# Designing a nanobody against a glyoxalase-like protein

The target is a glyoxalase-like domain-containing protein from Ktedonobacteria.

Target sequence: MAQLLQITFDSANPQKLALFWAEVLGYHLQPPPHGFVSWEEWHQKEGHAQNAYDFAAIIDPKGLDSRIFFQRVPEPKAAKNRVHLDVNVSRRISEQPEEVKQNFVASEAERLKELGAREINRYNENGDYWITLADPEGNEFCIQ

Starting nanobody, numbered sequentially: EVQLVESGGGLVQAGGSLRLSCVASGITSDFSFIAWYRQPPGNERDWVATIVGDKTYYADSVKGRFTVSRDNAKNTLYLQMNSLEPEDTATYYCWDIYYAIWGQGTLVTVSS

Predicted structure:
């Protein structure tokens, strides 16, 4: 039986980084408990001893994948990530021609740059196409 | 908020033509990545055509017979279908990849 995997990002600003990754993956921020309109409201009434902004989570709206956590750390990123996420943004059009898929991936790169990503590189050889980006905190990832 | 509504389906004899429309609301800027799919009775949806900006792409089974065009002023995507064959009988859907939303579909029946 395969084990479940959950990813956690160390982050300077968990809320902001979580919002970015929700846009990359089509996930949503994990909502506060029923009866509250925000995590700030919940924290004020129920979780007063902890800073609600030290953590964030995003969830798959379909419930198929594990949620992703973001936790605040004081240390800045100092080197290239040793774990690299690959996001298949074109899977919903896998049956369409390669040129269409490449155009979609390129369009997604432009959208993510408007949301705070930085483009590092593009790879287009032997039928493989992907774009390497950095998220707003400099974590490298690919879209394909 | 984004809605897609297909229309223009109907019964047509083999060799005939139909023009399908897909009207979008909510997100209206440019129909960035909209595709036509079709679902024959009892089968899975098949890709038909995609428009990306000013470029169009077609499945081999419809090349030369089907044409996609766009009217940005009316926020409408068109599928012109010529030389229809009984194998083209299907419910035709437009689909937006960004919002992962489908229209309700419009039935095209091609009689022999």
């Amino acid at each position: 039986m395969a084990q479940l995997l959950q990813i956690t990002f160390d982050s300077a600003n968990p809320q902001k980084l979580a919002l970015f990754w929700a846009e990359v993956l089509g996930y949503h921020l994990q909502p506060p408990p029923h009866g509250f309109v925000s995590w700030e409201e919940w924290h004020q009434k129920e979780g007063h001893a902890q800073n609600a902004y030290d953590f964030a989570a995003i969830i798959d709206p379909k419930g198929l994948d594990s949620r992703i956590f973001f936790q605040r750390v004081p240390e800045p990123k100092a080197a290239k990530n040793r774990v690299h996420l690959d996001v298949n943004v074109s899977r919903r059009i896998s049956e369409q021609p390669e040129e269409v898929k490449q155009n979609f991936v390129a369009s997604e790169a432009e959208r993510l740059k408007e949301l705070g990503a930085r483009e590092i590189n593009r790879y287009n050889e032997n039928g493989d196409y992907w774009i390497t980006l950095a998220d707003p905190e400099g974590n490298e990832f690919c879209i394909q | 908020e984004v809605q897609l509504v297909e229309s223009g389906g109907g019964l047509v004899q083999a060799g005939g033509s139909l023009r399908l429309s897909c009207v979008a609301s909510g997100i209206t800027s440019d129909f960035s990545f909209i595709a036509w799919y079709r679902q024959p009775p009892g089968n899975e949806r098949d890709w038909v055509a995609t428009i990306v900006g000013d470029k169009t792409y077609y499945a081999d089974s419809v090349k030369g017979r089907f044409t996609v065009s766009r009217d940005n002023a009316k926020n409408t995507l068109y599928l012109q279908m010529n030389s229809l064959e009984p194998e083209d009988t299907a419910t035709y859907y437009c689909w937006d990849i960004y919002y992962a939303i489908w229209g309700q579909g419009t039935l095209v029946t091609v009689s022999s």

All structures and outcomes here are computed predictions, untested by experiment.

## Side chains in CDR2 and CDR1

Problem: What does Y57R do in the binder's CDR2?

Solution: It is expected to hurt. Neither the starting design nor this candidate has a reliable pose, so contacts cannot explain why.

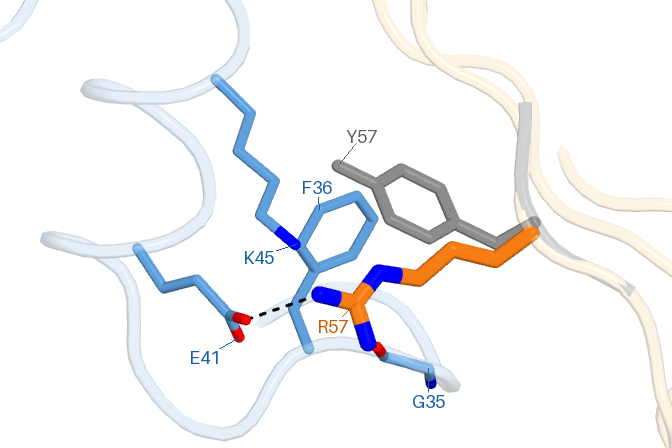
Y57R near target Gly35, Phe36, Glu41 and Lys45, with the old binder overlaid on the new pose (old side chain gray, new orange, target blue). Only one of the repeated predictions is pictured each time, with dashes for its possible hydrogen bonds; the text goes by what most predictions agree on, which may be fewer bonds.

Problem: How does F31Y in CDR1 compare with the start?

Solution: Predicted affinity increases, making this the best design so far. A defined pose appears, with binder Tyr31 lying against target Glu110, Arg111 and Glu114. It hydrogen-bonds to Glu114, so the added hydroxyl probably helps anchor the loop on this charged helix.

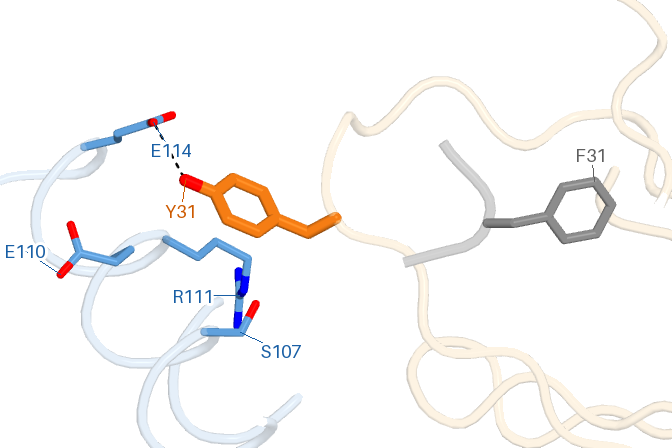
F31Y near target Glu110, Arg111 and Glu114, with the old binder overlaid on the new pose.

Problem: With Tyr31 in place, what does the same change do nearby, as F33Y?

Solution: It is predicted to destabilize the complex greatly. Binder Phe33 rests on target Phe104, whereas Tyr33 leaves the pose uncertain. This greasy spot may offer neither room nor a partner for a hydroxyl.

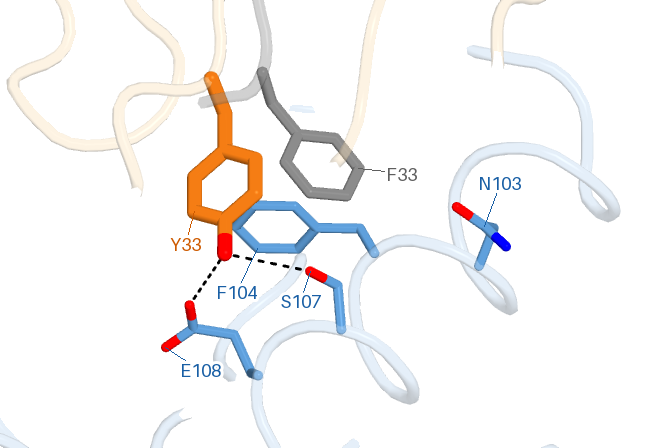
F33Y beside target Asn103, Phe104, Ser107 and Glu108.

## The CDR3 and CDR1 loops

Problem: What follows from Y98D in CDR3?

Solution: Predicted affinity decreases sharply. Binder Tyr98 touches target Phe104, Glu108 and Arg111, hydrogen-bonding to Glu108; with aspartate, no dependable pose remains. Losing the ring and placing an acid near Glu108 could both be costly.

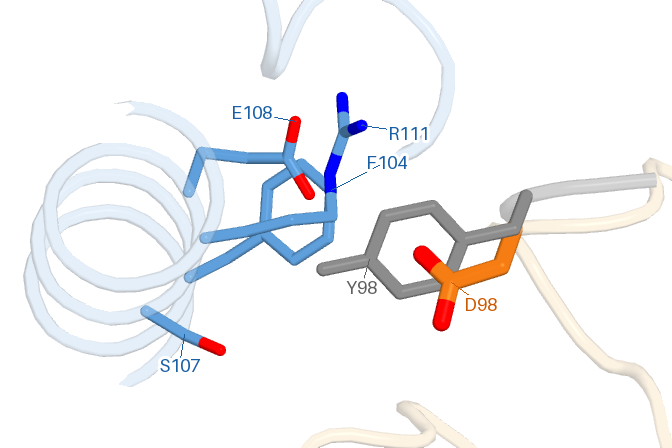
Y98D beside target Phe104, Glu108 and Arg111.

Problem: How does A100W fare in the same loop?

Solution: By the model, this candidate is far less likely to bind. Binder Ala100 sits against target Arg92, and tryptophan leaves the binder's placement unresolved, perhaps because it is too bulky.

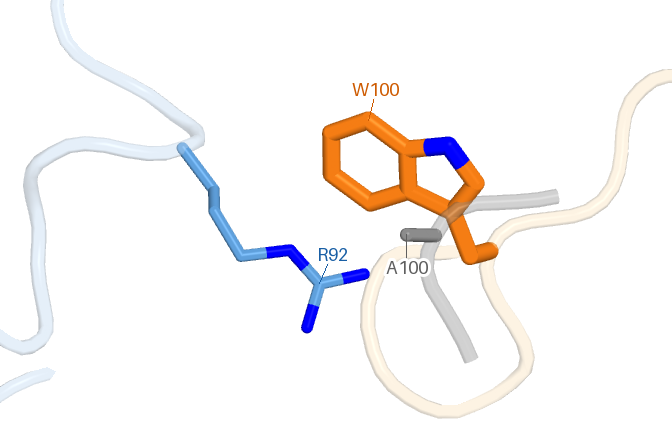
A100W beside target Arg92.

Problem: What happens when Y31E puts an acid in CDR1?

Solution: The substitution is expected to hurt. The pose seen with Tyr31 becomes uncertain. Glutamate could pair with target Arg111, but it lacks the ring and would likely be repelled by Glu110 and Glu114.

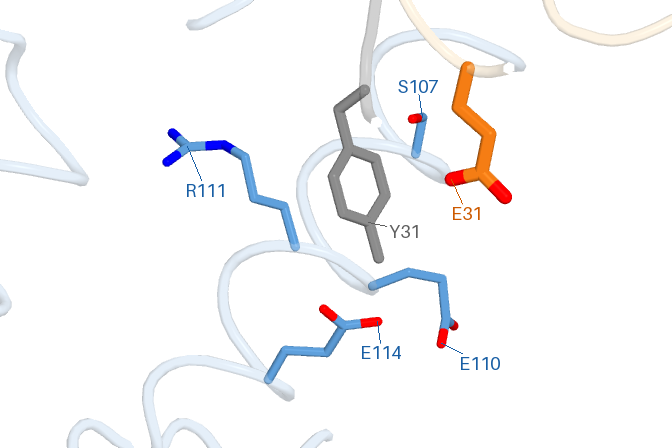
Y31E overlaid on the earlier pose, near target Glu110, Arg111 and Glu114.

Problem: And a nonpolar side chain there, Y31L?

Solution: Predicted affinity decreases, again without a trustworthy pose. Like the original phenylalanine, leucine cannot hydrogen-bond to target Glu114, which suggests that hydrophobic bulk alone is insufficient.

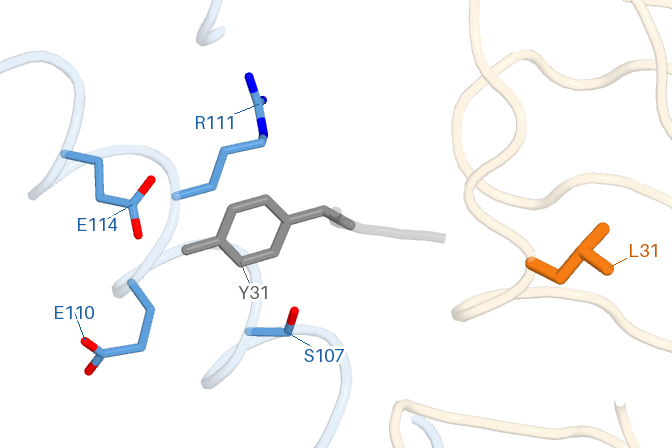
Y31L overlaid on the earlier pose, near target Glu110, Arg111 and Glu114.

Problem: What is the effect of F33D in CDR1?

Solution: The model predicts a strongly destabilized complex, with no clear pose. Aspartate removes the ring that meets target Phe104, and burying a charge there would probably be expensive.

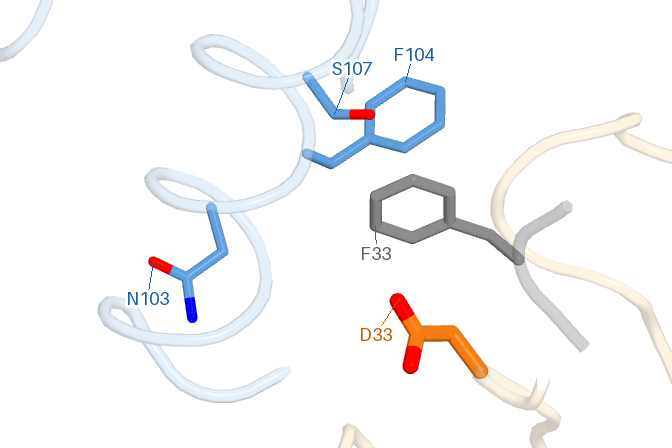
F33D beside target Asn103, Phe104 and Ser107.

## The middle of CDR3

Problem: What does the substitution I97S do?

Solution: It is expected to hurt badly. Binder Ile97 nestles against target Arg92, Ile93 and Phe104, while its backbone hydrogen-bonds to Arg92. Serine gives no settled pose. It retains the backbone groups, so the lost nonpolar packing is the likelier cause.

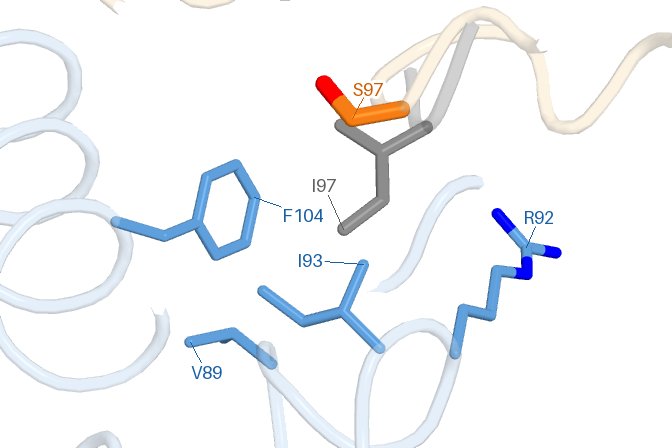
I97S overlaid on the earlier pose, near target Val89, Arg92, Ile93 and Phe104.

Problem: How does a positive charge, Y98K, fare near target Glu108?

Solution: This candidate is less likely to bind, by the model, and its pose is uncertain. Lysine complements Glu108 in charge, but apparently cannot make up for tyrosine's packing on target Phe104 and Arg111.

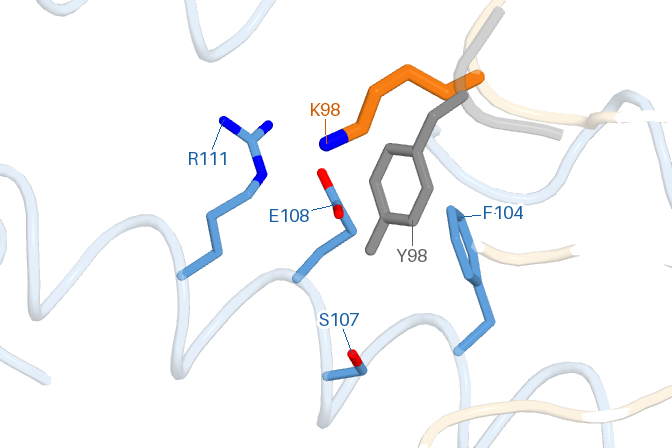
Y98K beside target Phe104, Glu108 and Arg111.

Problem: What about the other strongly basic residue, Y98R?

Solution: Predicted affinity is about unchanged, so Tyr98 stays. Binder Arg98 forms a salt bridge with target Glu108 but approaches the like-charged Arg111. Tyrosine's packing disappears, as does that of binder Tyr31 on Arg111 and Ile97 on Arg92. The gain and losses seem to cancel.

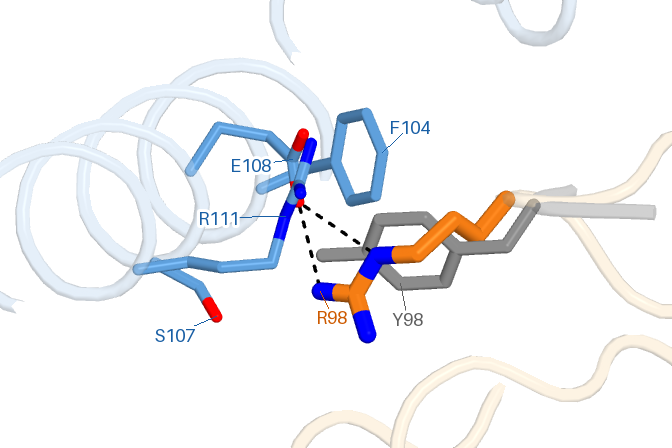
Y98R beside target Phe104, Glu108 and Arg111.

## The CDR2 face

Problem: What comes of removing a hydroxyl with Y57F?

Solution: It is predicted to stabilize the complex and becomes the best design so far. Binder Tyr57 lies on target Glu99 and Val100 and hydrogen-bonds to Asn103. Phe57 packs against all of them, and binder Lys55 takes over the hydrogen bond, although binder Tyr37 loses touch with target Glu95. The ring appears to be what this site needs.

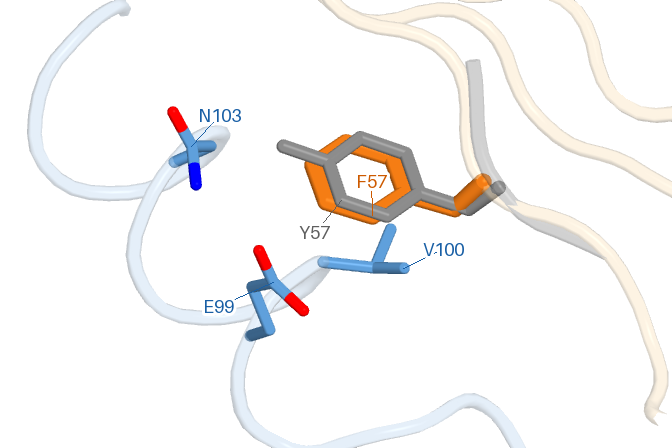
Y57F beside target Glu99, Val100 and Asn103.

Problem: What does the pair K55H/F57W do to this design?

Solution: The model finds it about as likely to bind, and neither substitution is kept. The pose changes, however. Instead of meeting the helix around target Asn103, binder His55 touches target Pro31, and Trp57 touches His28, Pro31 and Pro61. This says little about either substitution at the previous site.

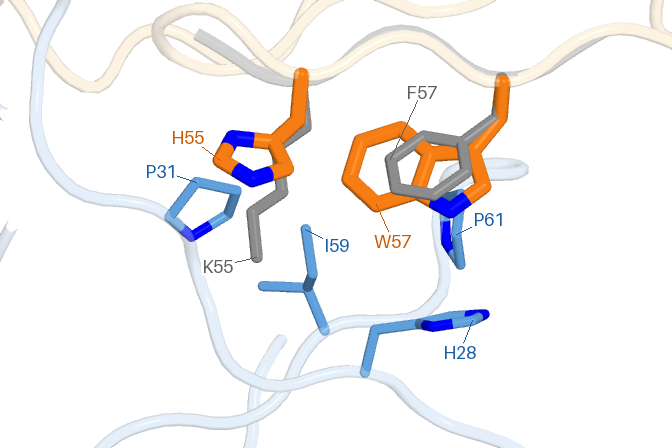
K55H/F57W near target His28, Pro31, Ile59 and Pro61, with the old binder overlaid on the new pose.

## Across the three loops

Problem: How does W95Y in CDR3 fare?

Solution: It is expected to make little difference, so Trp95 remains. Its packing on target Arg92 and Ile93 gives way to a hydrogen bond from Tyr95 to Arg92. Binder Phe33 gains contact with target Asn103, and binder Tyr37 and Trp47 with Glu95. Meanwhile, Trp47 loses its hydrogen bond to target Gln96, and binder Lys55 and Phe57 release Asn103, an apparently even trade.

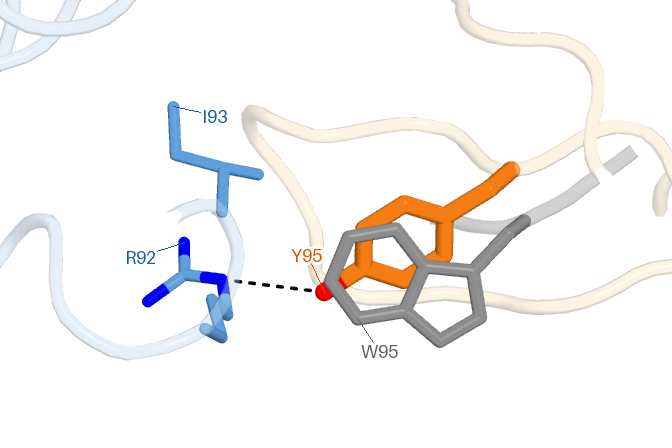
W95Y beside target Arg92 and Ile93.

Problem: What does a larger ring, F33W, do in CDR1?

Solution: Predicted affinity decreases. Binder Trp33 touches target Phe104 and Ser107 just as Phe33 does, and binder Tyr37 even regains Glu95. The contacts do not explain the decline.

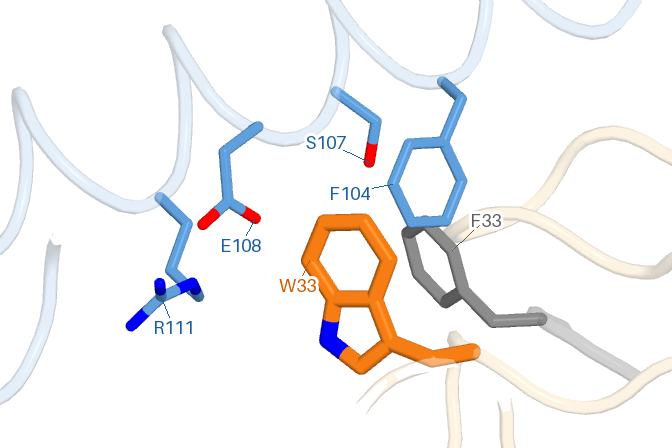
F33W beside target Phe104, Ser107, Glu108 and Arg111.

Problem: What is the effect of Y99S in CDR3?

Solution: It is expected to help, giving a new best design so far. Binder Tyr99 has no consistent target contact, and Ser99 only grazes target Arg92. Binder Tyr37 regains Glu95, but that also happens in candidates that do not improve, so the reason is unclear.

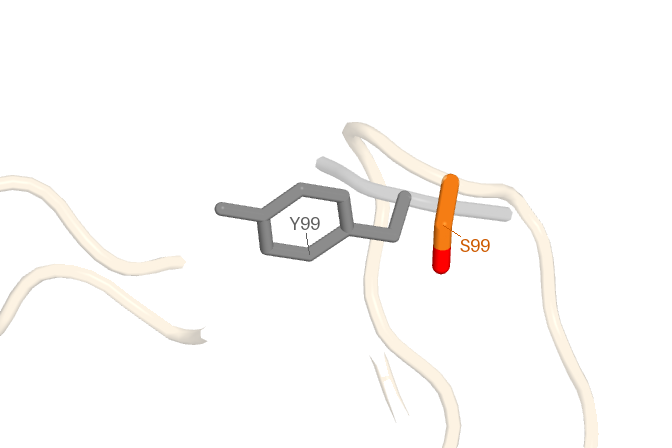
Y99S, with no target residue near enough to draw.

Problem: With Ser99 kept, what does V52L/A100P do in CDR2 and CDR3?

Solution: The pair is predicted to stabilize the complex, and both substitutions are kept. Binder Val52 touches only target Asn103, while the longer Leu52 also reaches Phe104 and Ser107. Pro100 preserves alanine's contact with target Arg92, though binder Ile97 loses its backbone hydrogen bond there. Wider packing or a stiffer loop could contribute, but neither substitution is tested alone.

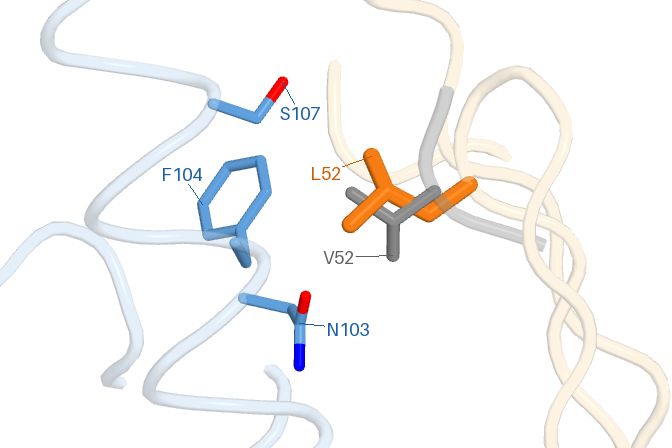
V52L beside target Asn103, Phe104 and Ser107.

## The whole interface

The best design overall carries F31Y/V52L/Y57F/Y99S/A100P. By the model, it is far more likely to bind than the start, and its interface is confidently predicted.

Final sequence: EVQLVESGGGLVQAGGSLRLSCVASGITSDYSFIAWYRQPPGNERDWVATILGDKTFYADSVKGRFTVSRDNAKNTLYLQMNSLEPEDTATYYCWDIYSPIWGQGTLVTVSS

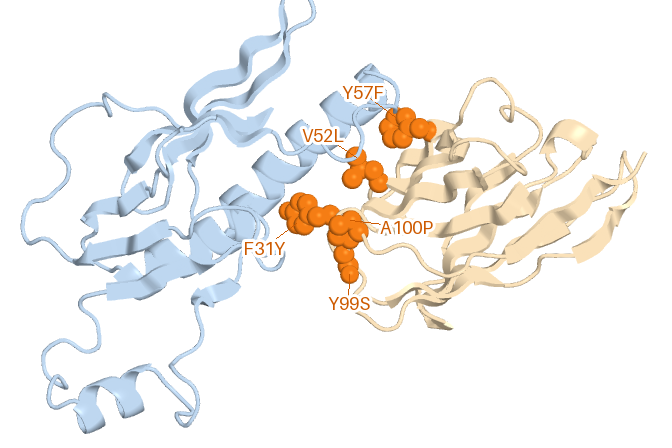
The final complex, with the target pale blue, the binder pale orange and side chains differing from the start as orange spheres.

The predictions favor a nonpolar center with hydrogen bonds around it. Binder Phe33 and Ile97 cover target Ile93 and Phe104, while Leu52 and Phe57 extend the packing along the helix around Asn103, which hydrogen-bonds to binder Lys55. Toward the helix's charged end, tyrosines at binder positions 31 and 98 combine ring packing with hydrogen bonds to target Glu114 and Glu108, respectively.

At the neighboring target loop, binder Trp95 and the compact Pro100 meet Arg92. Binder Tyr37, Trp47 and Thr50, all untested by substitution, hydrogen-bond to target Gln96. Position 99 does well with a small serine, and tyrosine at 95 or arginine at 98 is tolerated without predicted gain.

The predictions argue against replacing binder Phe33 with a polar or larger residue, shrinking Ile97 to serine, or putting tryptophan at 100. They also disfavor glutamate, leucine or phenylalanine at 31, and aspartate or lysine at 98. Although this target surface is rich in charge, none of the charged substitutions tried improves predicted affinity.